Substitutions in a minibinder directed at a short-chain dehydrogenase

The target is a short-chain dehydrogenase from a Gammaproteobacteria bacterium.

Target sequence: MQVKDKRVVVTGAASGIGKALSVAFHNAGAQSVVAVDMNIDGAEETAKDVNGIAVEANVGQEPDIIRVIEKANELSGGIDIFCSNAGIGGVPGFLNVKNEDWQNIWEVNVLSHIFAARNVLPQMLDRGEGYLMSTASAAGLLTQMAPQDIQ

Starting binder sequence: SLRRLAADAFERVLAELSDPRVRRFLRSGFSLHLEALERAPDDPDSRKPRYTARLPDEGGVQMHVILVSFEDSDDPKVEITEDEDGRLVITVS

Structure prediction before any mutation:
């Protein structure tokens, strides 16, 4: 698969790896880039850099993922490449993480990839072509998976 | 352990999916996430990407799992290439 003329969605697109992915796809000749983030101002900045569209979404919420896919389908007629780049790396030090923070980390870093895959894969599989990427932050996941499993 | 609890919860979510093609694809992706966690270095200060893997294609759909280094890269680099089989290759550094 070549990136040229492909329809791309990137989540976590306001900064870091998601912004870098969005720029890289644009520079590779993508037809469209949809920049998705909870931080709408950051997503708009990325969208300007890639001549794309920003969508505000919480990727830990499946209705938000469904809405992103619906908007992308409406704008471009489908999705060729979905980059599920969800990462909450902003929680200070794992020794001070509260239980409610762990639930949010789980929802964003694990469930978001499931929500993306199960809502975008049907169209890709029916078309017989697609690319689905998932990224994860090792820091958040390692501390959730219990110390004994890490050692 | 939290890892075992997370795996059990994920398997219950998979059992509720109606499309077996989606279920197979997600199971493979989740197995790669668990494998990536097992390969993570003991040093939490490592900033390098730790693991990348591609799943076998499913119905012409490619899946690429990237376990990235810990946070705080101010300037992550992304390279997009194509392998000898015409598959999309994304690397993060």

All structures and changes in binding described here are computational predictions, not laboratory measurements.

1. L17T replaces a binder loop leucine that rests against Arg118 on a target helix. The variant shows better predicted binding than the starting design and becomes the template, the best design so far and the basis for further substitutions. Thr17 keeps the contact and adds a hydrogen bond to Arg118, which suggests that a small hydroxyl-bearing side chain suits this polar partner better than a hydrocarbon does.

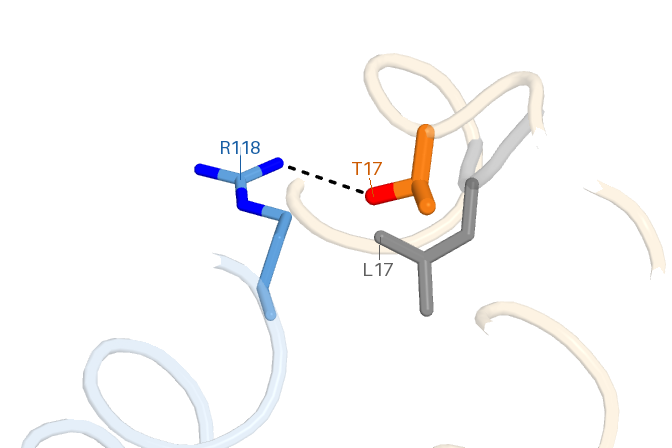
L17T beside target Arg118, with the old side chain in gray, the new one in orange and the target residue in blue. Dashes in these pictures mark polar contacts in a single prediction; the discussion ignores those that don't recur across predictions.

2. E16A, L26A, L34V and I90V are made together. Binder Glu16 forms a salt bridge with target Arg118 but lies near the like-charged target Glu62. Binder Leu26 touches target Ala117 and Arg118, Leu34 has no stable partner, and Ile90 meets target Phe25, Tyr131 and Met133. The variant is predicted to perform on par with the template, which is retained. Both alanines lack steady contacts and Val90 only grazes Met133. The binder shifts, however, and new packing against target Ile114, Leu142 and Met145 may offset the losses.

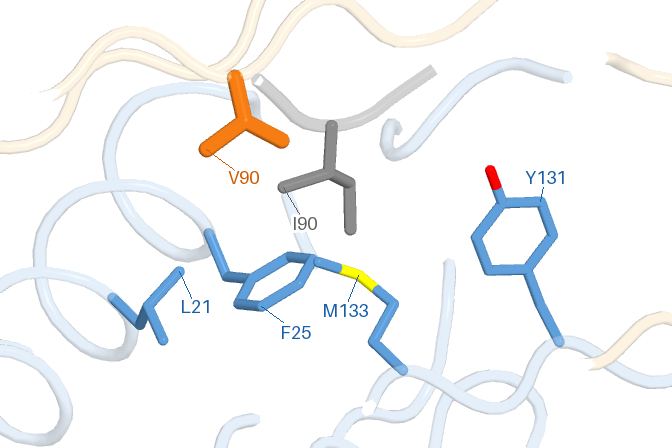
I90V among target Leu21, Phe25, Tyr131 and Met133.

3. L2A, A6L, H64Q and F70P alter the binder's first helix, second strand and a loop. Leu2 touches target Trp102 and Trp106, Ala6 touches Trp106, His64 hydrogen-bonds to target Tyr131, and Phe70 covers target Ala138 and Ala139. The combined change increases predicted affinity, and all four substitutions enter the template. Ala2 now meets target Met145, Leu6 spans target Trp106 and Val110, Gln64 preserves the histidine's hydrogen bonds, and Pro70 stays on Ala139. The longer hydrophobic reach of Leu6 may help, but its effect is not isolated.

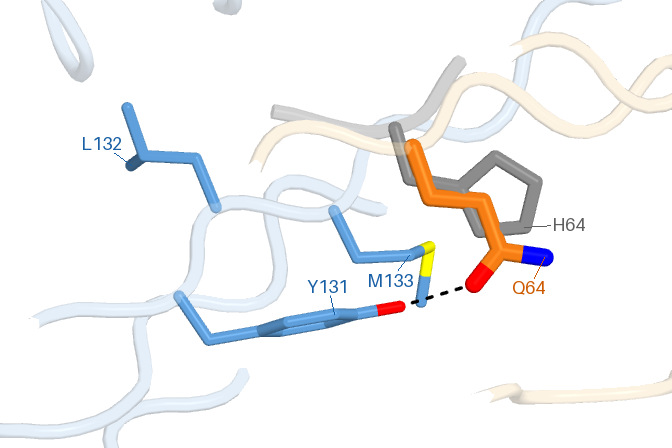
H64Q beside target Tyr131, Leu132 and Met133.

4. L37Y, A40S, R54F and Q62E are combined. Binder Leu37 lies against target Ala136 and Leu141, Ala40 brushes target Ala138, Arg54 makes no lasting contact, and Gln62 pairs through its backbone with target Gly130 and Leu132. The variant shows essentially unchanged binding in the prediction and is set aside. Tyr37 reaches target Asn109, Val110 and Ala136, Ser40 and Phe54 make little or no contact, and Glu62 keeps the pairing. One set of contacts seems to be traded for another of similar value.

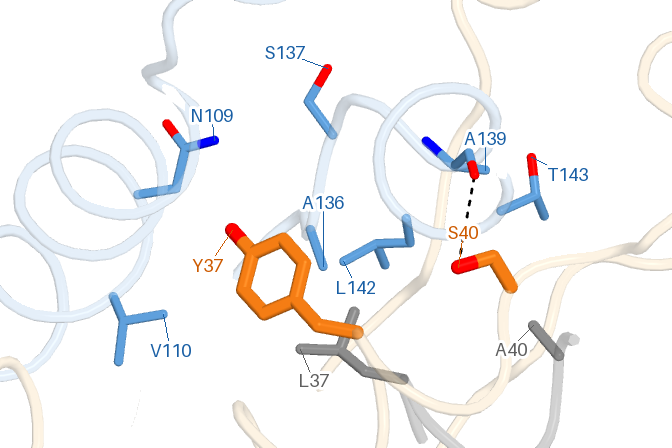
L37Y and A40S with target residues including Asn109, Val110, Ala136 and Ala139.

5. V22A and I90P replace binder Val22, which sits against target Leu121 and Pro122, and Ile90, which meets target Phe25, Tyr131 and Met133. The variant is expected to perform worse than the template and is not kept. Ala22 only skims the target helix, and Pro90 retains Met133 alone. Reduced hydrophobic packing is a likely cause, and proline, lacking an amide hydrogen, may also disturb the binder's fourth strand.

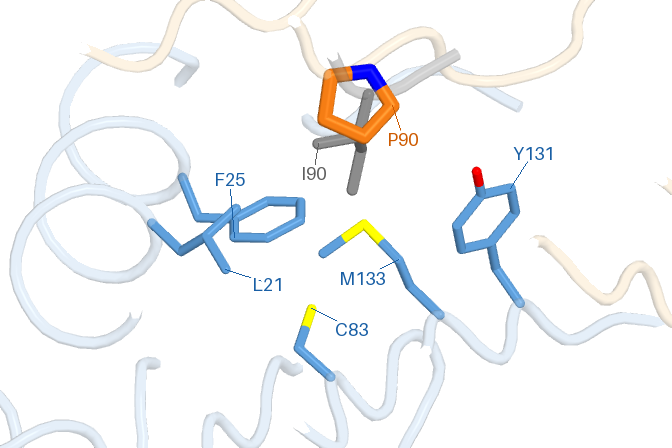
I90P among target Leu21, Phe25, Cys83, Tyr131 and Met133.

6. Q62E is now made alone, at a binder strand residue that pairs with target Gly130 and Leu132 and leans on target Tyr131. The change does not appreciably alter computed affinity, so the template stands. Glu62 reproduces these contacts, probably because the hydrogen bonds belong to the backbone and the two side chains are similar in shape.

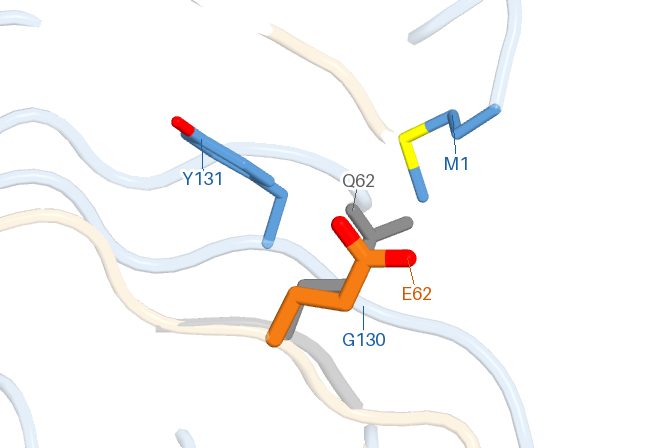
Q62E near target Met1, Gly130 and Tyr131.

7. A2L, L6A and T17L restore starting residues, and Q64S accompanies them. In the template, Ala2 touches target Met145, Leu6 covers target Trp106 and Val110, and Thr17 and Gln64 hydrogen-bond to target Arg118 and Tyr131, respectively. The variant shows poorer modelled binding and is dropped. Ser64 keeps its hydrogen bonds, but Leu2 and Ala6 have no steady partners. Target Arg118 loses its polar interactions with binder positions 13, 16 and 17. A loosened first helix and loop would explain the result, although the substitutions cannot be separated.

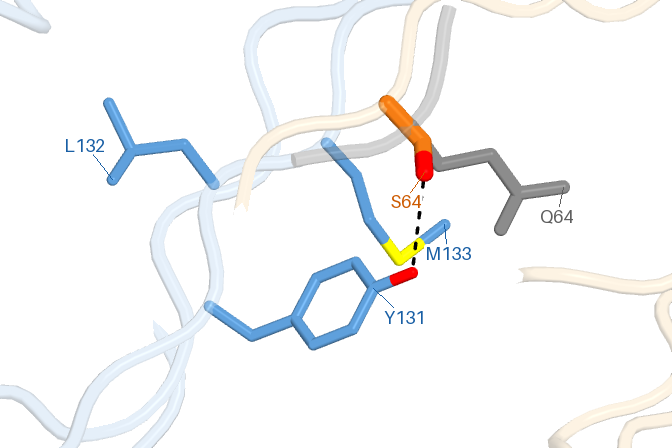
Q64S beside target Tyr131, Leu132 and Met133.

8. L37S and M63W replace binder Leu37, which touches target Ala136 and Leu141, and Met63, which touches target Leu132. The variant is predicted to perform better than the template, and both substitutions are carried forward. Ser37 makes a backbone hydrogen bond with target Ala139. Trp63 contacts target Ala117 and Leu132 and hydrogen-bonds to target Ser134, while binder His33 gains a hydrogen bond to target His113. The indole plausibly fills space between a target helix and strand while offering a polar group, though this trial alone cannot apportion the gain.

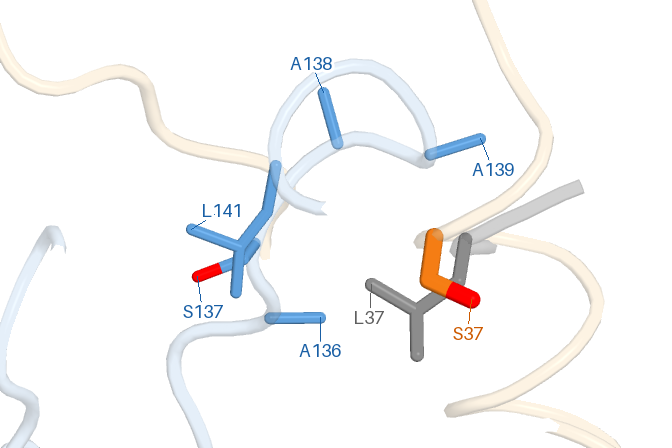
L37S alongside target Ala136, Ser137, Ala138, Ala139 and Leu141.

9. L26K changes a leucine of the binder's second helix that lies against target Ala117 and Arg118. The change sharply decreases predicted affinity and is rejected. Lys26 finds no stable partner, the binder shifts, and its Phe30 leaves target Val110 and Ile114. Since alanine is tolerated here in the combination of trial 2, the likely problem is less the loss of leucine than a positive charge in a packed site beside Arg118.

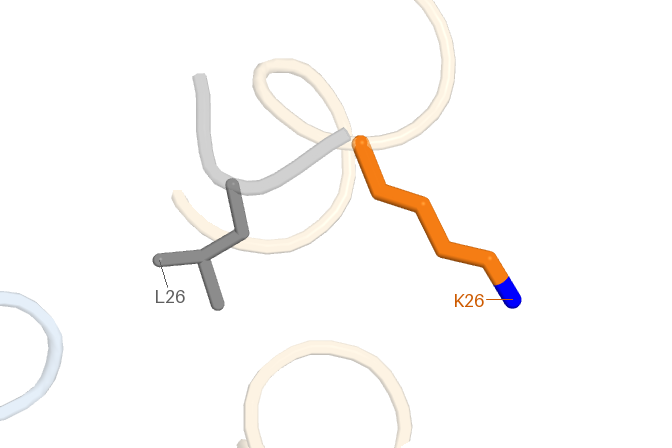
L26K, with the old binder laid onto the new pose and no target residue near enough to be drawn.

10. R87Q replaces an arginine of the binder's fourth strand that only brushes target Met1. The variant shows about the same predicted binding, leaving the template in place. Gln87 makes the same marginal contact, so the charge here appears to matter little.

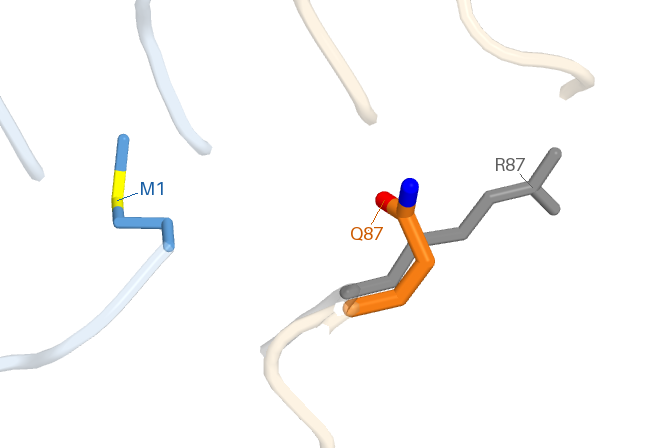
R87Q near target Met1.

11. G59I, V61F, V68I and S73A fall in and around the binder's second strand. Gly59 grazes target Leu125, Gly128 and Glu129, and Val61 sits against target Met124, Leu125 and Gly130. Binder Val68 touches target Ile17 and Thr135, and Ser73 skims target Gly16 and Ile17. The variant is computed to perform worse than the template and is discarded. Ile59 now meets Leu125, Phe61 exchanges Leu125 for target Leu121, and Ala73 remains peripheral. Ile68 adds a backbone hydrogen bond to target Ala138, which loses its contact with binder Pro41. These contacts do not clearly explain the decline.

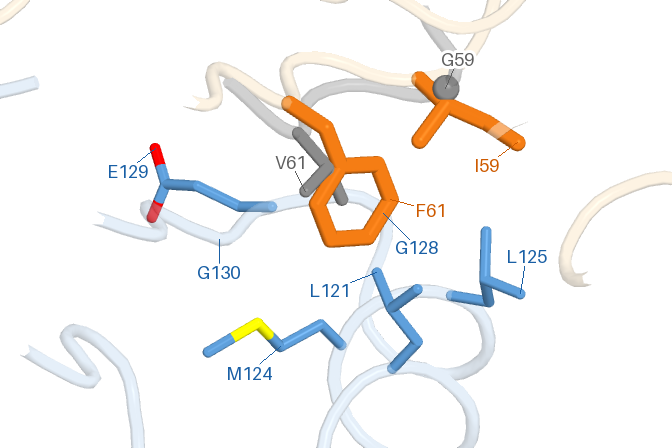
V61F and G59I with target residues including Leu121, Met124, Leu125 and Gly130.

12. T17Y replaces the binder threonine that hydrogen-bonds to target Arg118. The change greatly decreases expected affinity, and threonine stays. Tyr17 still touches Arg118 but makes no hydrogen bond to it, and binder Val22 and His33 also lose contacts. As leucine likewise lacks this bond, the site seems to favor a hydroxyl held close to the backbone.

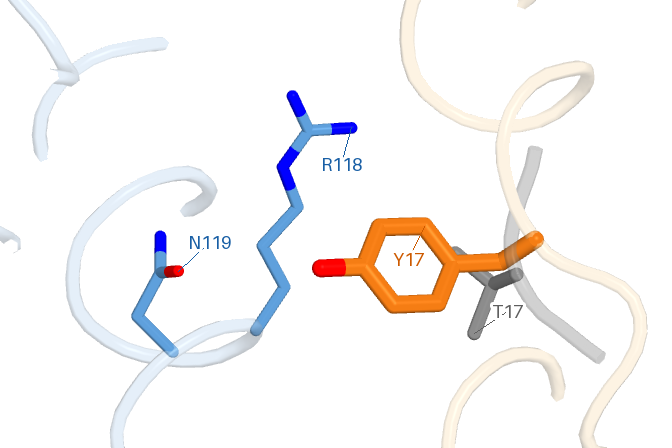
T17Y beside target Arg118 and Asn119.

13. Q62E and W63L alter neighboring binder residues. Gln62 pairs with the target strand, while Trp63 contacts target Ala117, Leu132 and Ser134. The variant shows poorer predicted binding and is not adopted. Glu62 keeps the pairing, but Leu63 reaches only Leu132, and binder His33 loses its hydrogen bond to target His113. Because Q62E alone is neutral on an earlier template, the missing tryptophan is the probable cause.

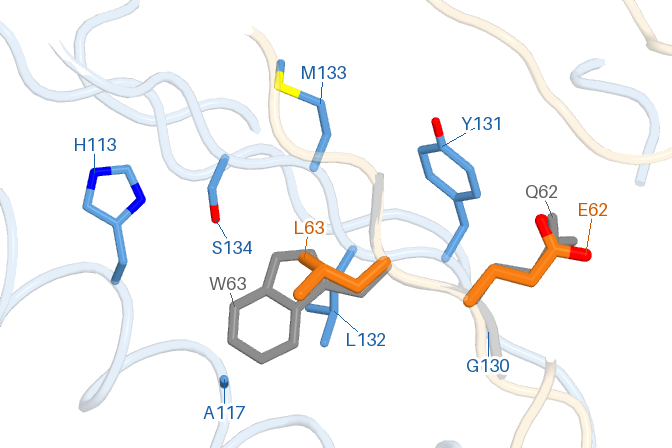
W63L and Q62E with target residues including His113, Ala117, Leu132 and Ser134.

14. H33S, E38T, W63V and I66F are introduced together. Binder His33 hydrogen-bonds to target His113 and Ser134, Glu38 has no regular partner, Trp63 bridges target Ala117 and Leu132, and Ile66 rests on target Met133. The variant is predicted to perform far worse than the template, which is retained. Ser33 and Thr38 make no stable contact and Val63 scarcely reaches Leu132, whereas Phe66 keeps its strand pairing and adds target Thr135. Shrinking positions 33 and 63 together probably empties the space around Ser134.

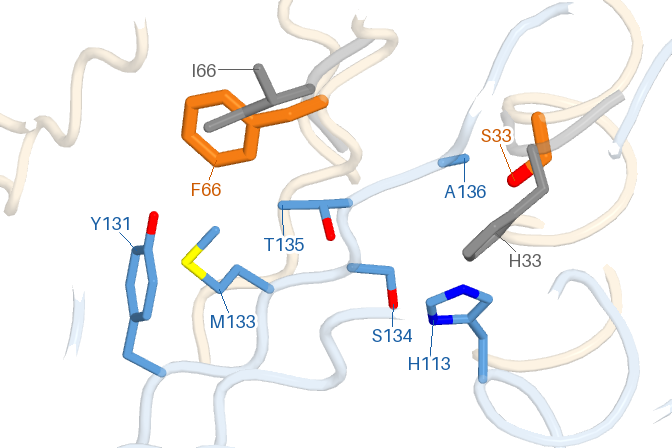
I66F and H33S with target residues including His113, Met133, Ser134 and Thr135.

15. G29L and S37R lie in the binder's second helix, where Gly29 has no steady contact and Ser37 bonds through its backbone to target Ala139. The double change decreases modelled affinity and is not kept. Leu29 just reaches target Ile114, and Arg37 touches target Met145 but loses the backbone bond. The binder's first helix also gives up several contacts, suggesting that the added bulk disturbs how the helices sit.

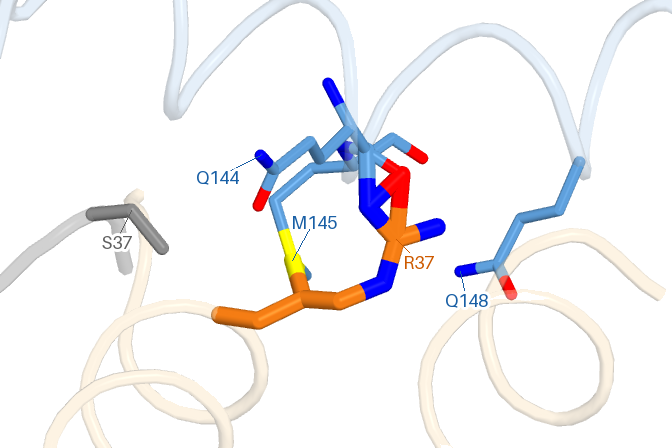
S37R near target Gln144, Met145 and Gln148, with the old binder laid onto the new pose.

The best design overall comes from trial 8. It carries L2A, A6L, L17T, L37S, M63W, H64Q and F70P and is predicted to bind far better than the starting design, with a confidently modelled interface.

Final binder sequence: SARRLLADAFERVLAETSDPRVRRFLRSGFSLHLEASERAPDDPDSRKPRYTARLPDEGGVQWQVILVSPEDSDDPKVEITEDEDGRLVITVS

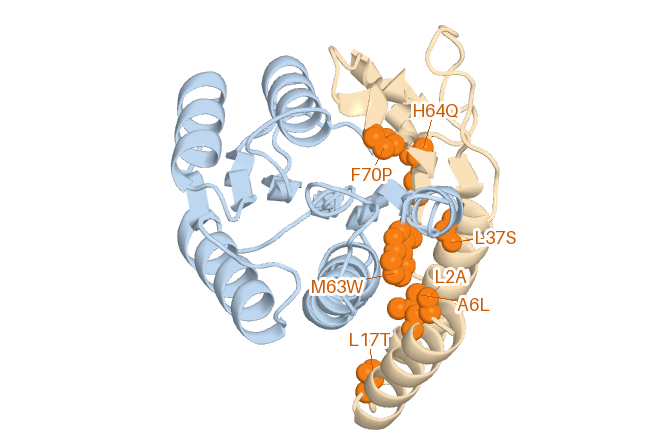
The final complex, with the target in pale blue, the binder in pale orange and the side chains that differ from the start as orange spheres.

For this target, the predictions favor a binder strand, here positions 62 to 68, whose backbone pairs with the target from Gly130 to Ala136. Position 62 accepts glutamine or glutamate, whereas position 63 does best with tryptophan, which joins binder His33 in packing and hydrogen bonding around target Ser134. Hydrophobic side chains flank this strand. Binder Leu6, Phe10, Val22, Phe25, Leu26 and Phe30 cover the target's helical surface from Val110 to Leu125, while binder Val78, Ile80, Leu88 and Ile90 cover the face bearing target Leu21, Phe25 and Tyr131. Target Arg118 is best met by a short polar residue at position 17, with binder Glu16 supplying a salt bridge, and a serine at position 37 is compatible with backbone bonding to target Ala139.

The predictions most clearly disfavor lysine at binder position 26, leucine or tyrosine at 17, and smaller aliphatic residues at 63. On the weaker evidence of combined substitutions, they also argue against shrinking positions 6, 22 or 33, placing proline at 90, pairing leucine at 29 with arginine at 37, and adding bulk around 59 and 61.